The target is the putative damage-inducible protein DinB from Nocardiopsaceae: MTDATPGPTAPAAFSASTDPARPVGDTAPLPGPLTVDQVAPWVLGTTTADERATLTGFLDYLRWAAARKARGLTDSDSRRRLVPSDTTVAGVLRHLTLVERNWFQRVLRADPAVEDELRPLLAAVESTFTVPDHTPIAAVIADYERECARSRAAVADHALDHAADHDELGPVSLRWILVHMIEETARHAGHLDILREQTDGTTGDRDPA

The starting antibody Fv, numbered sequentially along each chain: VH: QVQLQESGPGLVKPSETLSLTCTVSGFPVNSNKNHWVRQAPGKGLEWLGVIYQRGGTNYNTPFTSRLTISVDTSKNQFSLKLSSVTAADTAVYYCARAEFKAFDHWGQGTLVTVSS VL: EIVLTQSPDFQSVTPKEKVTITCRASQSVSSNLHWYQQKPDQSPKLLIKHVNTLMSGIPSRFSGSGSGTDFTLTINSLEAEDAATYYCQQTKVSPKTFGQGTKLEIK

The predicted pose of the binder on its target:
């Protein structure tokens, strides 16, 4: 039995997946679900990396962690109401999808079509957790992963100091957006951890696919 | 219908502060962001800065040390102050409002001349 | 800062001709490019938002096209009332910037 007392260990091979010289938005669709060992370098390989590699590595790890907590659930389990609010696993992941779209497409890229699409949701934020009836959890996960890929492309096209114009907050830098998305995704990944445990007893992020 | 109207002195002495007010009708002044733009005689449009819904500001780089934009919600107005003016600050000053990024509402403009 | 360069600076045009005005951005503005018309002693008037969305009340002879860094305003069959100065504007980043203007005159 392996002793789990030591903290994270960074093998010498971790740096290749977080190489700051490679374009961040150069992400091909990945075959199948990634394992913990495949994603660990996204964070552990950035301990001395530049700011861009560090921020994008943490965010990508958290995106993986959030999606992982929905994988393997039945459609009905993904919509179970396990708390007094209407919050569900599927609902949290849909919310994260719309938060990704808001910050990277509406704000960072200033895309007018996305502005128009999201305008009703700006008026009724609670609706971002609503998943249409009979939506397969696989479709919710696929939508989230697709939006994350669009986010990576947008990030690759902008400098960290690029200041997007937010109507309420004023200028917000890409750096700030990345930190905010790390905060948002981590908080909701924690919600997903608890909801998943309540559903089937699954805990932690080390369960391989 | 949204209307914007600039008001203020048309003549300002060099080294003094240029002060203008834009009165907004039809919407609360803080329901969107509001801009100041100027145009020197015979020249193009120059964006000066913006005030956001929550009161933050962003100024064009040459003006960051001299420009203040503020809002008074009780009067439904936003204002511009440009300190230490010179003849180069002679221009028509416009207030403008942007509902979807583009400036879809403009005031009529007011000429400010900087002269002894 | 994103610099917008218009071409031509000035053009004298016969009525009913097609007029093309270009705007080139120093870096991508995606679709955050707008066109304004300004007649003498008047405020600017928004003609086209987001490259190609014609504002209500603007004649259909006006159209816009382009993406990224290269944009065009087209006036098909110019009318006498179209004599004005035209400005492009980008709103992707602050500072918001305008092109230097294109003055159209009739004949």
């Amino acid at each position: 039995m392996t002793d789990a007392t030591p903290g994270p260990t960074a093998p010498a091979a971790f740096s290749a997946s977080t190489d700051p010289a490679r374009p961040v938005g150069d992400t091909a669709p990945l075959p199948g679900p990634l394992t913990v060992d495949q994603v660990a370098p996204w964070v552990l390989g950035t301990t001395t990396a530049d700011e861009r590699a560090t921020l994008t590595g943490f965010l990508d790890y958290l995106r993986w962690a959030a999606a992982r907590k929905a994988r393997g659930l039945t459609d009905s389990d993904s919509r179970r109401r396990l708390v007094p609010s209407d919050t569900t696993v599927a609902g949290v992941l849909r919310h994260l999808t719309l938060v990704e779209r808001n910050w990277f497409q509406r704000v960072l890229r200033a895309d007018p079509a996305v502005e128009d699409e999201l305008r009703p949701l700006l008026a009724a934020v609670e609706s971002t957790f609503t998943v249409p009836d009979h939506t397969p959890i696989a479709a919710v996960i696929a939508d989230y992963e697709r939006e994350c890929a669009r986010s990576r492309a947008a990030v690759a096209d902008h400098a960290l100091d690029h200041a997007a114009d937010h109507d309420e907050l004023g200028p917000v830098s890409l750096r700030w957006i990345l930190v905010h998305m790390i905060e948002e995704t981590a908080r909701h990944a924690g919600h997903l951890d608890i909801l998943r445990e309540q559903t089937d007893g699954t805990t932690g992020d080390r369960d391989p696919a | 219908q949204v209307q914007l109207q600039e008001s203020g002195p048309g003549l300002v002495k060099p080294s003094e502060t240029l002060s203008l007010t834009c009165t907004v009708s039809g919407f609360p002044v803080n329901s969107n962001k509001n801009h100041w733009v100027r145009q020197a005689p015979g020249k193009g449009l120059e964006w000066l800065g913006v005030i956001y819904q929550r009161g933050g500001t962003n100024y064009n780089t040459p003006f960051t040390s001299r420009l203040t934009i503020s809002v008074d919600t009780s009067k439904n107005q936003f204002s511009l102050k440009l300190s230490s003016v010179t003849a180069a600050d002679t221009a028509v000053y416009y207030c403008a409002r942007a509902e979807f990024k583009a400036f879809d509402h403009w005031g009529q403009g007011t000429l400010v001349t900087v002269s002894s | 800062e994103i610099v917008l360069t218009q071409s031509p600076d000035f053009q004298s045009v016969t009525p009913k001709e097609k007029v093309t005005i270009t705007c080139r951005a120093s870096q991508s503005v995606s679709s955050n490019l707008h066109w304004y018309q300004q007649k003498p002693d008047q405020s600017p008037k928004l003609l086209i938002k987001h490259v190609n969305t014609l504002m209500s009340g603007i004649p259909s002879r006006f159209s816009g096209s382009g993406s990224g860094t290269d944009f065009t305003l087209t006036i098909n069959s110019l009318e006498a009332e179209d004599a004005a100065t035209y400005y492009c504007q980008q709103t992707k980043v602050s500072p918001k910037t305008f092109g230097q203007g294109t003055k159209l005159e009739i004949k």

All structures and effects on binding described here are a prediction model's estimates, not measurements.

The first variant has histidine in place of heavy-chain Tyr52 and asparagine in place of light-chain Lys92. Tyr52, in CDR-H2, hydrogen-bonds to the target's Asp165 and rests against its Asp167, Gly170 and Pro171. Lys92, in CDR-L3, hydrogen-bonds to target His158. The variant is predicted to associate far less readily than the starting design, which is kept. No reliable bound structure emerges, and either mutation could be responsible.

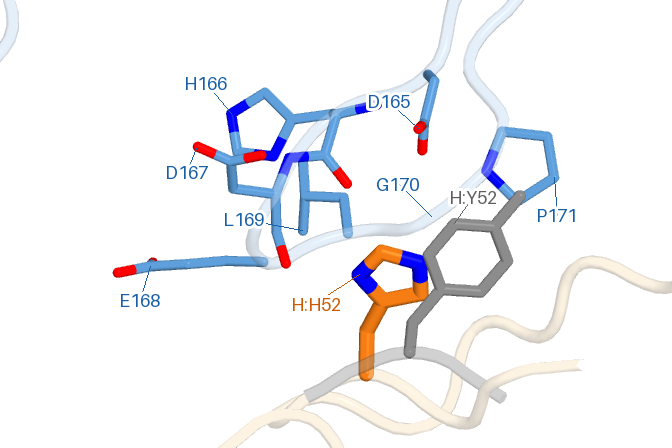
Histidine in place of heavy-chain Tyr52 near target Asp165 to Pro171, with the old side chain gray, the new one orange and the target's residues blue. In every panel, a dashed line is a polar contact in that particular model; the text counts only contacts that most of the models share.

Next come glutamine in place of the same heavy-chain Tyr52 and phenylalanine in place of light-chain His50, a CDR-L2 residue lying against target Pro112. With these applied, predicted binding is greatly reduced, and the starting design stays. The antibody again cannot be placed with confidence. Losing the tyrosine is a plausible shared cause, though neither variant isolates it.

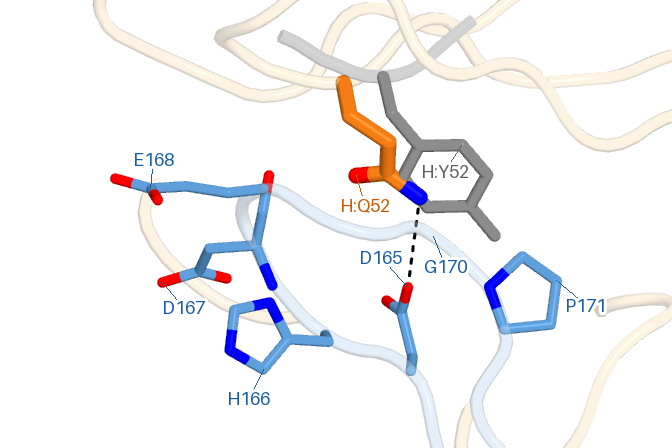
Glutamine in place of heavy-chain Tyr52, near target Asp165, Asp167, Gly170 and Pro171.

In CDR-L1, a variant puts tyrosine in place of light-chain Ser30 and glutamate in place of light-chain Ser31. The serines only graze target Arg109 and Pro112, respectively. The computed result is a gain in binding, making this the best design so far. Tyr30 lies against target Arg109 and His158, while Glu31 forms a salt bridge with that arginine and touches target Pro112. Elsewhere, heavy-chain Gln53 gains a backbone hydrogen bond with target Asp167, and light-chain Lys92 a hydrogen bond to target His162. The larger side chains probably span a gap that serine cannot, although their contributions are not separated.

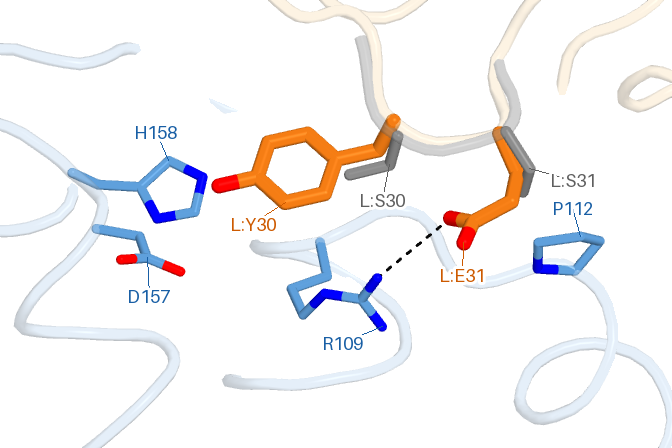
Tyrosine and glutamate in place of light-chain Ser30 and Ser31, near target Arg109, Pro112 and His158.

On that background come leucine in place of heavy-chain Arg54 and aspartate in place of heavy-chain Glu99. Arg54, in CDR-H2, forms a salt bridge with target Glu168 and touches target Leu169, whereas Glu99, in CDR-H3, has no consistent partner. According to the prediction, the pair makes the antibody better at holding the target, and both are carried forward. Leu54 sits against target Glu168, their backbones sharing a hydrogen bond, and Asp99 forms a salt bridge with target Arg119. The shorter acid may position its charge better, but either mutation could supply the gain.

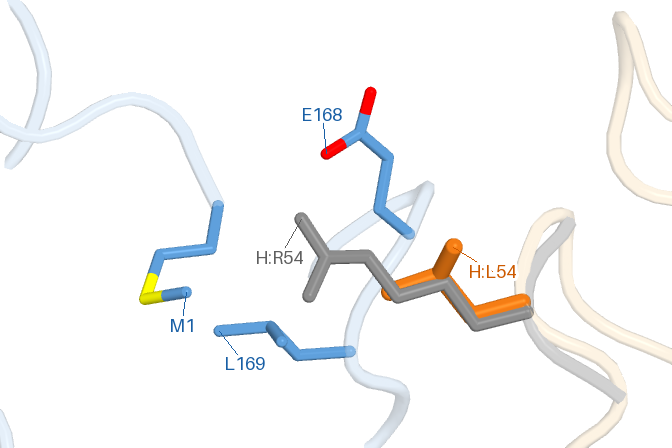
Leucine in place of heavy-chain Arg54, near target Glu168 and Leu169.

Back in CDR-L1, the mutations are aspartate in place of light-chain Glu31 and phenylalanine in place of light-chain Asn32. Glu31 pairs with target Arg109, and Asn32 lightly brushes target Arg109 and Ala110. Together the substitutions sharply reduce predicted affinity, and neither is kept. There is no trustworthy structure to inspect. Aspartate may fall short of the arginine, or the phenyl ring may crowd the target's loop.

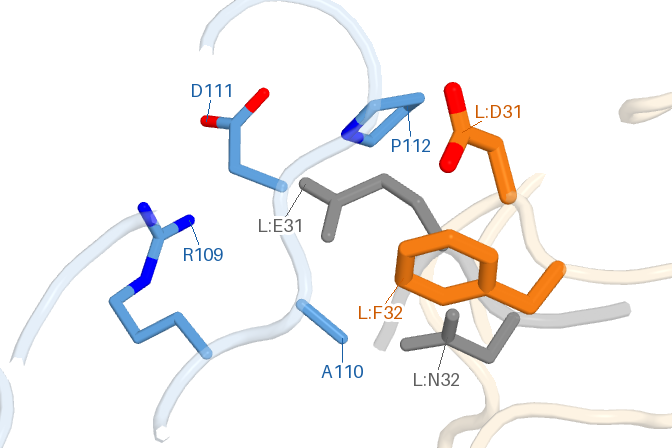
Aspartate and phenylalanine in place of light-chain Glu31 and Asn32, near target Arg109 to Pro112.

Another variant has glycine in place of heavy-chain Tyr52 and leucine in place of heavy-chain Phe100. The tyrosine covers target Asp165 to Asp167, Gly170 and Pro171, while the CDR-H3 phenylalanine covers target Ala110 to Pro112 and Glu115. This variant is expected to associate much less readily than the best design so far and is dropped. Gly52 makes no lasting contact, and Leu100 sits by target Glu115 and Asp116. Heavy-chain Lys33 loses its salt bridge to target Asp165, and heavy-chain Gln53 its backbone bond to target Asp167. The light chain picks up contacts with target Arg109 and Asp165, apparently too little to replace two broad aromatic surfaces.

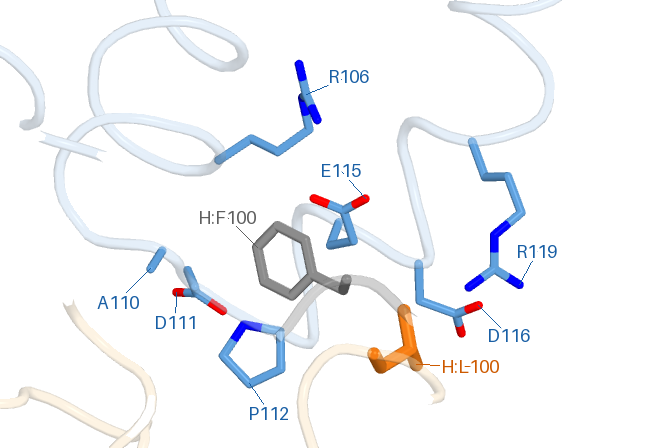
Leucine in place of heavy-chain Phe100, near target Ala110 to Pro112, Glu115 and Asp116.

The next pairing is valine in place of heavy-chain Leu54, which contacts target Glu168, and leucine in place of light-chain Tyr30, which contacts target Arg109 and His158. With both applied, modelled binding is reduced, so neither is retained. Val54 still touches target Glu168 but lacks the backbone bond, and Leu30 reaches only target Arg109. The backbone bond of heavy-chain Gln53 and the salt bridge of light-chain Glu31 also disappear. Each mutation may be unsettling its neighbour, valine by branching close to the backbone and leucine by giving the arginine less support than a flat ring does.

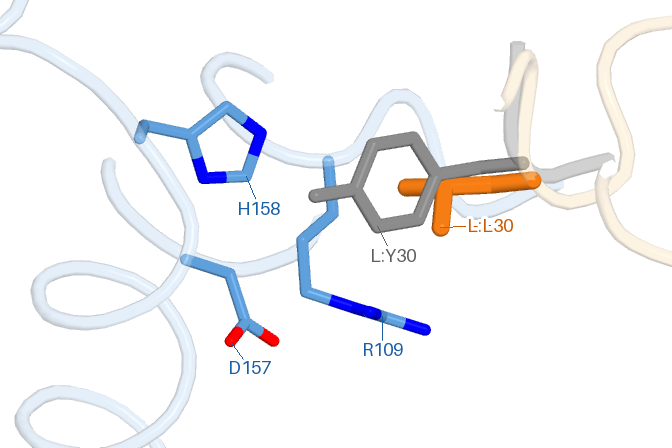
Leucine in place of light-chain Tyr30, near target Arg109, Asp157 and His158.

Now consider leucine in place of heavy-chain Tyr52 and glutamine in place of heavy-chain Phe100, the rings that cover the patches around target Asp165 and Pro112. The predicted result is a large loss in binding, and the best design so far stands. Leu52 touches only target Asp167, while Gln100 hydrogen-bonds to target Asp116. Once more, heavy-chain Lys33 and Gln53 lose contacts as the light chain gains some. This recurring pattern suggests that the antibody sits differently without the two rings. Notice that new hydrogen bonds need not mean a better interface.

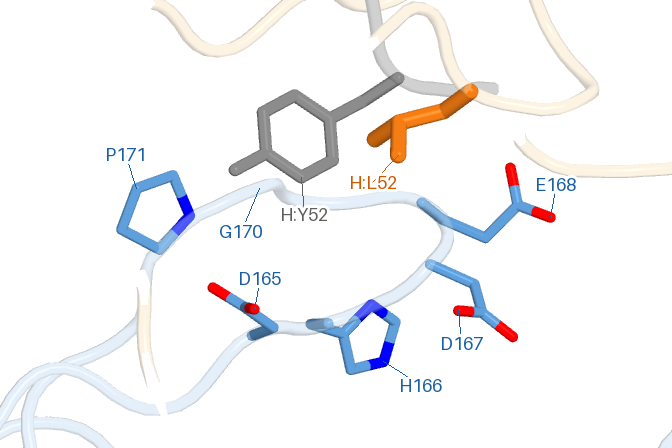
Leucine in place of heavy-chain Tyr52, near target Asp165, Asp167, Gly170 and Pro171.

A single mutation follows, tyrosine in place of light-chain Lys92. At this stage the lysine hydrogen-bonds to target His158 and the backbone of target Leu108. According to the prediction, tyrosine makes the antibody better at holding the target, and this becomes the best design so far. Tyr92 preserves those bonds and also settles against target Arg109, Ala110 and His162. The likely reason is that its hydroxyl serves the same polar partners while its rigid ring adds buried surface.

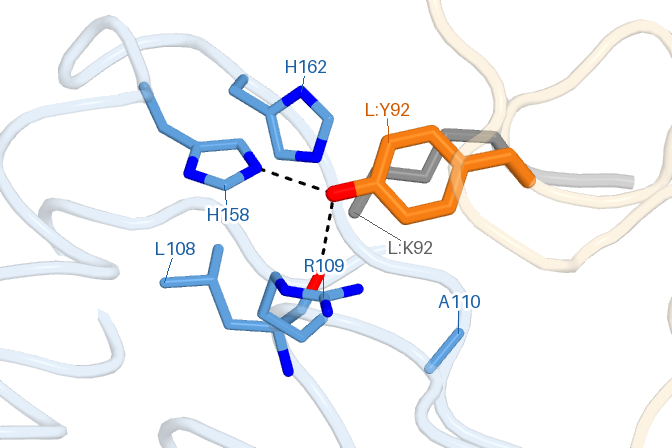
Tyrosine in place of light-chain Lys92, near target Leu108 to Ala110, His158 and His162.

From there, a variant takes aspartate in place of heavy-chain Leu54, beside target Glu168, and tryptophan in place of light-chain Tyr92, with the contacts just described. The substitutions strongly reduce predicted affinity and are discarded. The modelled complex is too uncertain to show why. Aspartate could repel the target's glutamate, while tryptophan lacks the hydroxyl and may be too bulky.

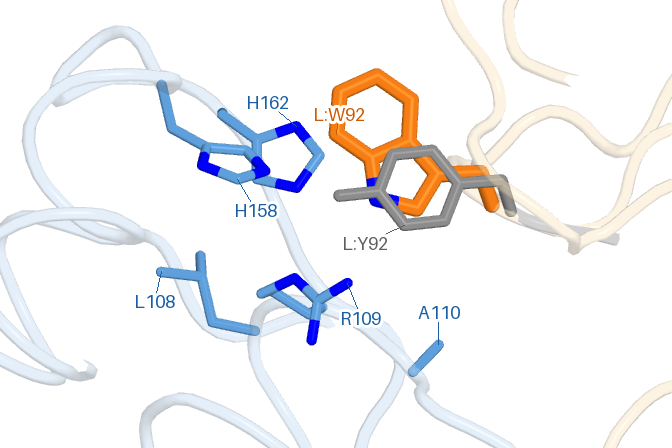
Tryptophan in place of light-chain Tyr92, near target Leu108 to Ala110, His158 and His162.

The next mutation is aspartate in place of light-chain Asn32, which in the best design so far hydrogen-bonds to the backbone of target Ala110. The variant is predicted to associate less readily, so asparagine stays. Asp32 makes only glancing contact with that alanine. The two side chains are nearly the same shape, but only the amide normally donates a hydrogen bond, so the position probably needs a donor for a backbone carbonyl.

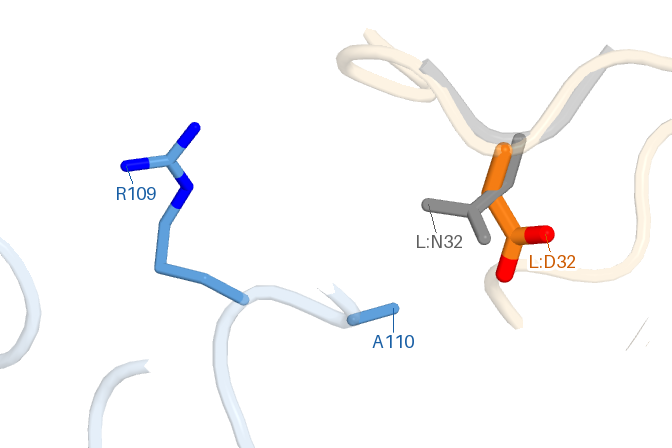
Aspartate in place of light-chain Asn32, near target Arg109 and Ala110.

In CDR-H2, leucine in place of heavy-chain Gln53 is combined with arginine in place of heavy-chain Leu54. The old residues lie along target Asp167 and Glu168, bonded backbone to backbone. With these mutations applied, predicted binding is roughly maintained, and the best design so far is unchanged. Leu53 keeps the glutamine's contacts. Arg54 gives up its backbone bond but regains the salt bridge to target Glu168 and contact with target Leu169, apparently an even trade.

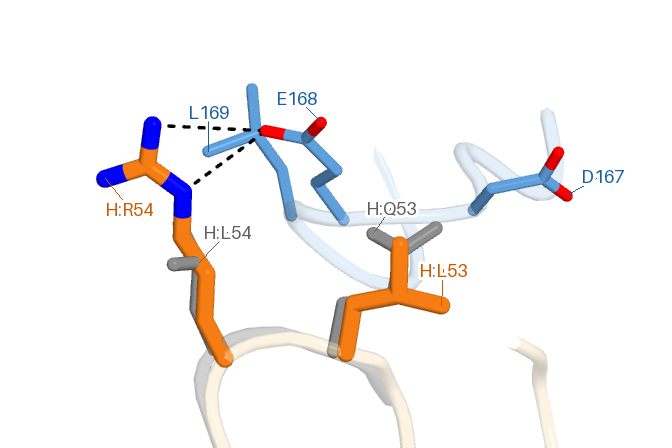
Leucine and arginine in place of heavy-chain Gln53 and Leu54, near target Asp167 to Leu169.

Leucine in place of heavy-chain Gln53 is then examined alone, against the same target Asp167 and Glu168. Computed binding is about level with the best design so far, which keeps its glutamine. The contacts persist, presumably because a backbone hydrogen bond does not require a particular side chain. Read with the previous variant, this suggests that arginine and leucine serve similarly at heavy-chain position 54. That points, indirectly, to heavy-chain Asp99 as the source of the gain when it arrived with Leu54.

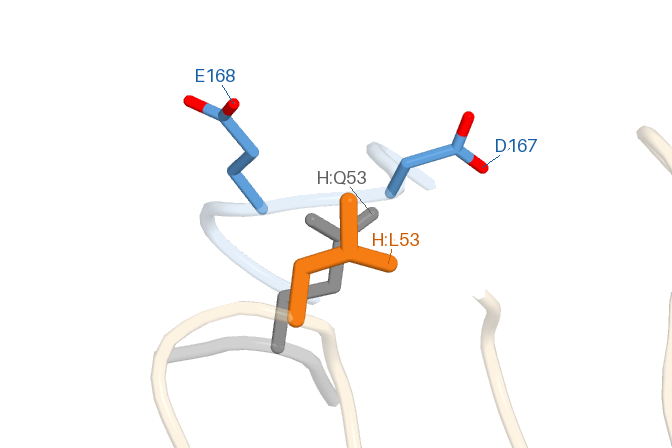
Leucine in place of heavy-chain Gln53, near target Asp167 and Glu168.

Another variant has serine in place of light-chain Tyr92, which engages target Leu108 to Ala110, His158 and His162. According to the prediction, this makes the antibody far worse at holding the target, and tyrosine is retained. Ser92 finds no stable partner, and light-chain Glu31 loses its salt bridge to target Arg109. Serine is probably too short to deliver its hydroxyl, and the missing ring may also have helped position the arginine.

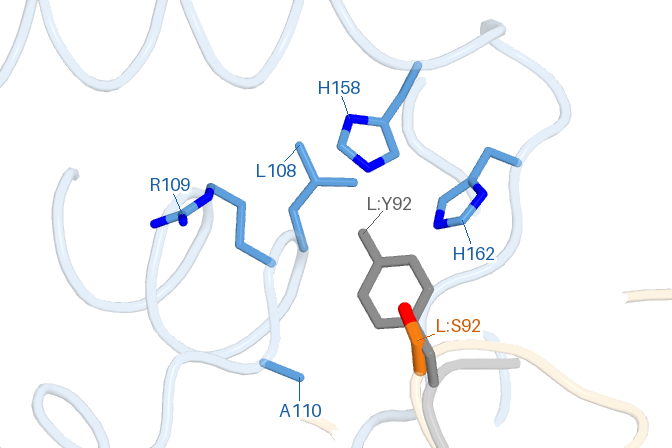
Serine in place of light-chain Tyr92, near target Leu108 to Ala110, His158 and His162.

Glutamate in place of heavy-chain Tyr52 changes the residue that hydrogen-bonds to target Asp165 and lies across the adjoining loop. The substitution greatly reduces predicted affinity and is not adopted. Glu52 touches target Gly170 but brings its negative charge close to target Asp165. Heavy-chain Lys33 loses its salt bridge with target Asp167, and heavy-chain Gln53 its backbone-to-backbone bond, although both form other hydrogen bonds. Repulsion probably compounds the loss of the ring. As a lone mutation, this one ties the effect directly to position 52.

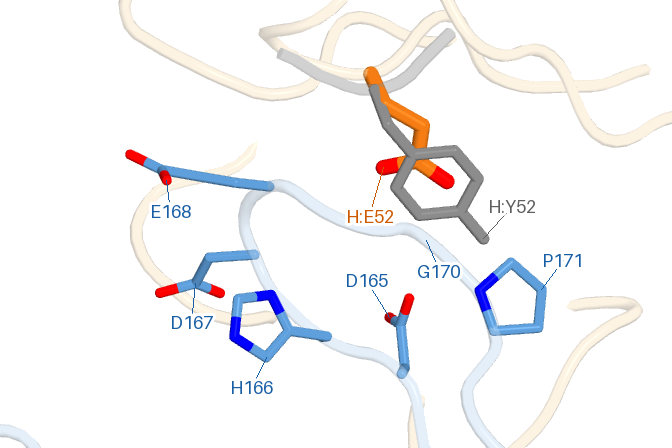
Glutamate in place of heavy-chain Tyr52, near target Asp165, Asp167, Gly170 and Pro171.

The best design overall carries heavy-chain Leu54 and Asp99 with light-chain Tyr30, Glu31 and Tyr92. It has a confidently modelled interface and is predicted to bind far better than the starting design.

Its sequence is: VH: QVQLQESGPGLVKPSETLSLTCTVSGFPVNSNKNHWVRQAPGKGLEWLGVIYQLGGTNYNTPFTSRLTISVDTSKNQFSLKLSSVTAADTAVYYCARADFKAFDHWGQGTLVTVSS VL: EIVLTQSPDFQSVTPKEKVTITCRASQSVYENLHWYQQKPDQSPKLLIKHVNTLMSGIPSRFSGSGSGTDFTLTINSLEAEDAATYYCQQTYVSPKTFGQGTKLEIK

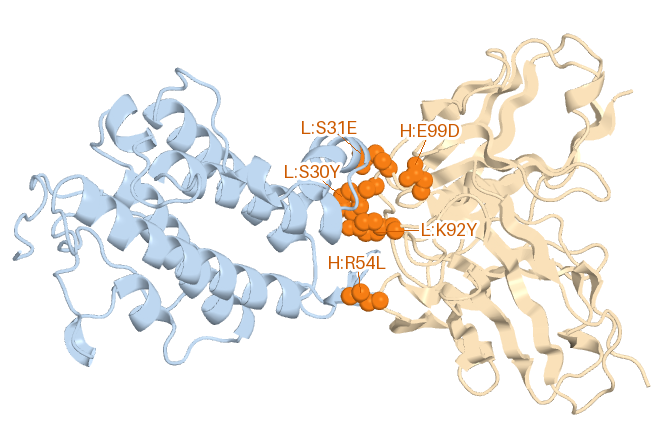
The whole final complex, with the target pale blue, the antibody pale orange and the side chains that differ from the start as orange spheres.

The predictions favor a binder that meets this target with aromatic rings flanked by complementary charges. At the acidic stretch around target Asp165 and Asp167, that means tyrosine at heavy-chain position 52, since every variant lacking it fares far worse. Heavy-chain Lys33 and Lys101 and light-chain Lys96 supply the salt bridges there, though none is varied. Heavy-chain positions 53 and 54 are more permissive, accepting glutamine or leucine at the first and apparently leucine or arginine at the second.

Around target Arg109 and His158, the predictions favor tyrosine at light-chain position 92 and a small hydrogen-bond donor, asparagine, at light-chain position 32, both supported by single mutations. Paired mutations give softer support to a ring at light-chain position 30, glutamate at light-chain position 31, phenylalanine at heavy-chain position 100 against target Pro112, and aspartate at heavy-chain position 99 facing target Arg119.

They argue against shrinking the interface aromatics, placing an acid beside target Asp165, or removing the donor to the backbone of target Ala110. Phenylalanine at light-chain position 32 or 50, tryptophan at light-chain position 92, and valine or aspartate at heavy-chain position 54 also merit caution, although each appears only alongside another mutation that could explain the predicted loss.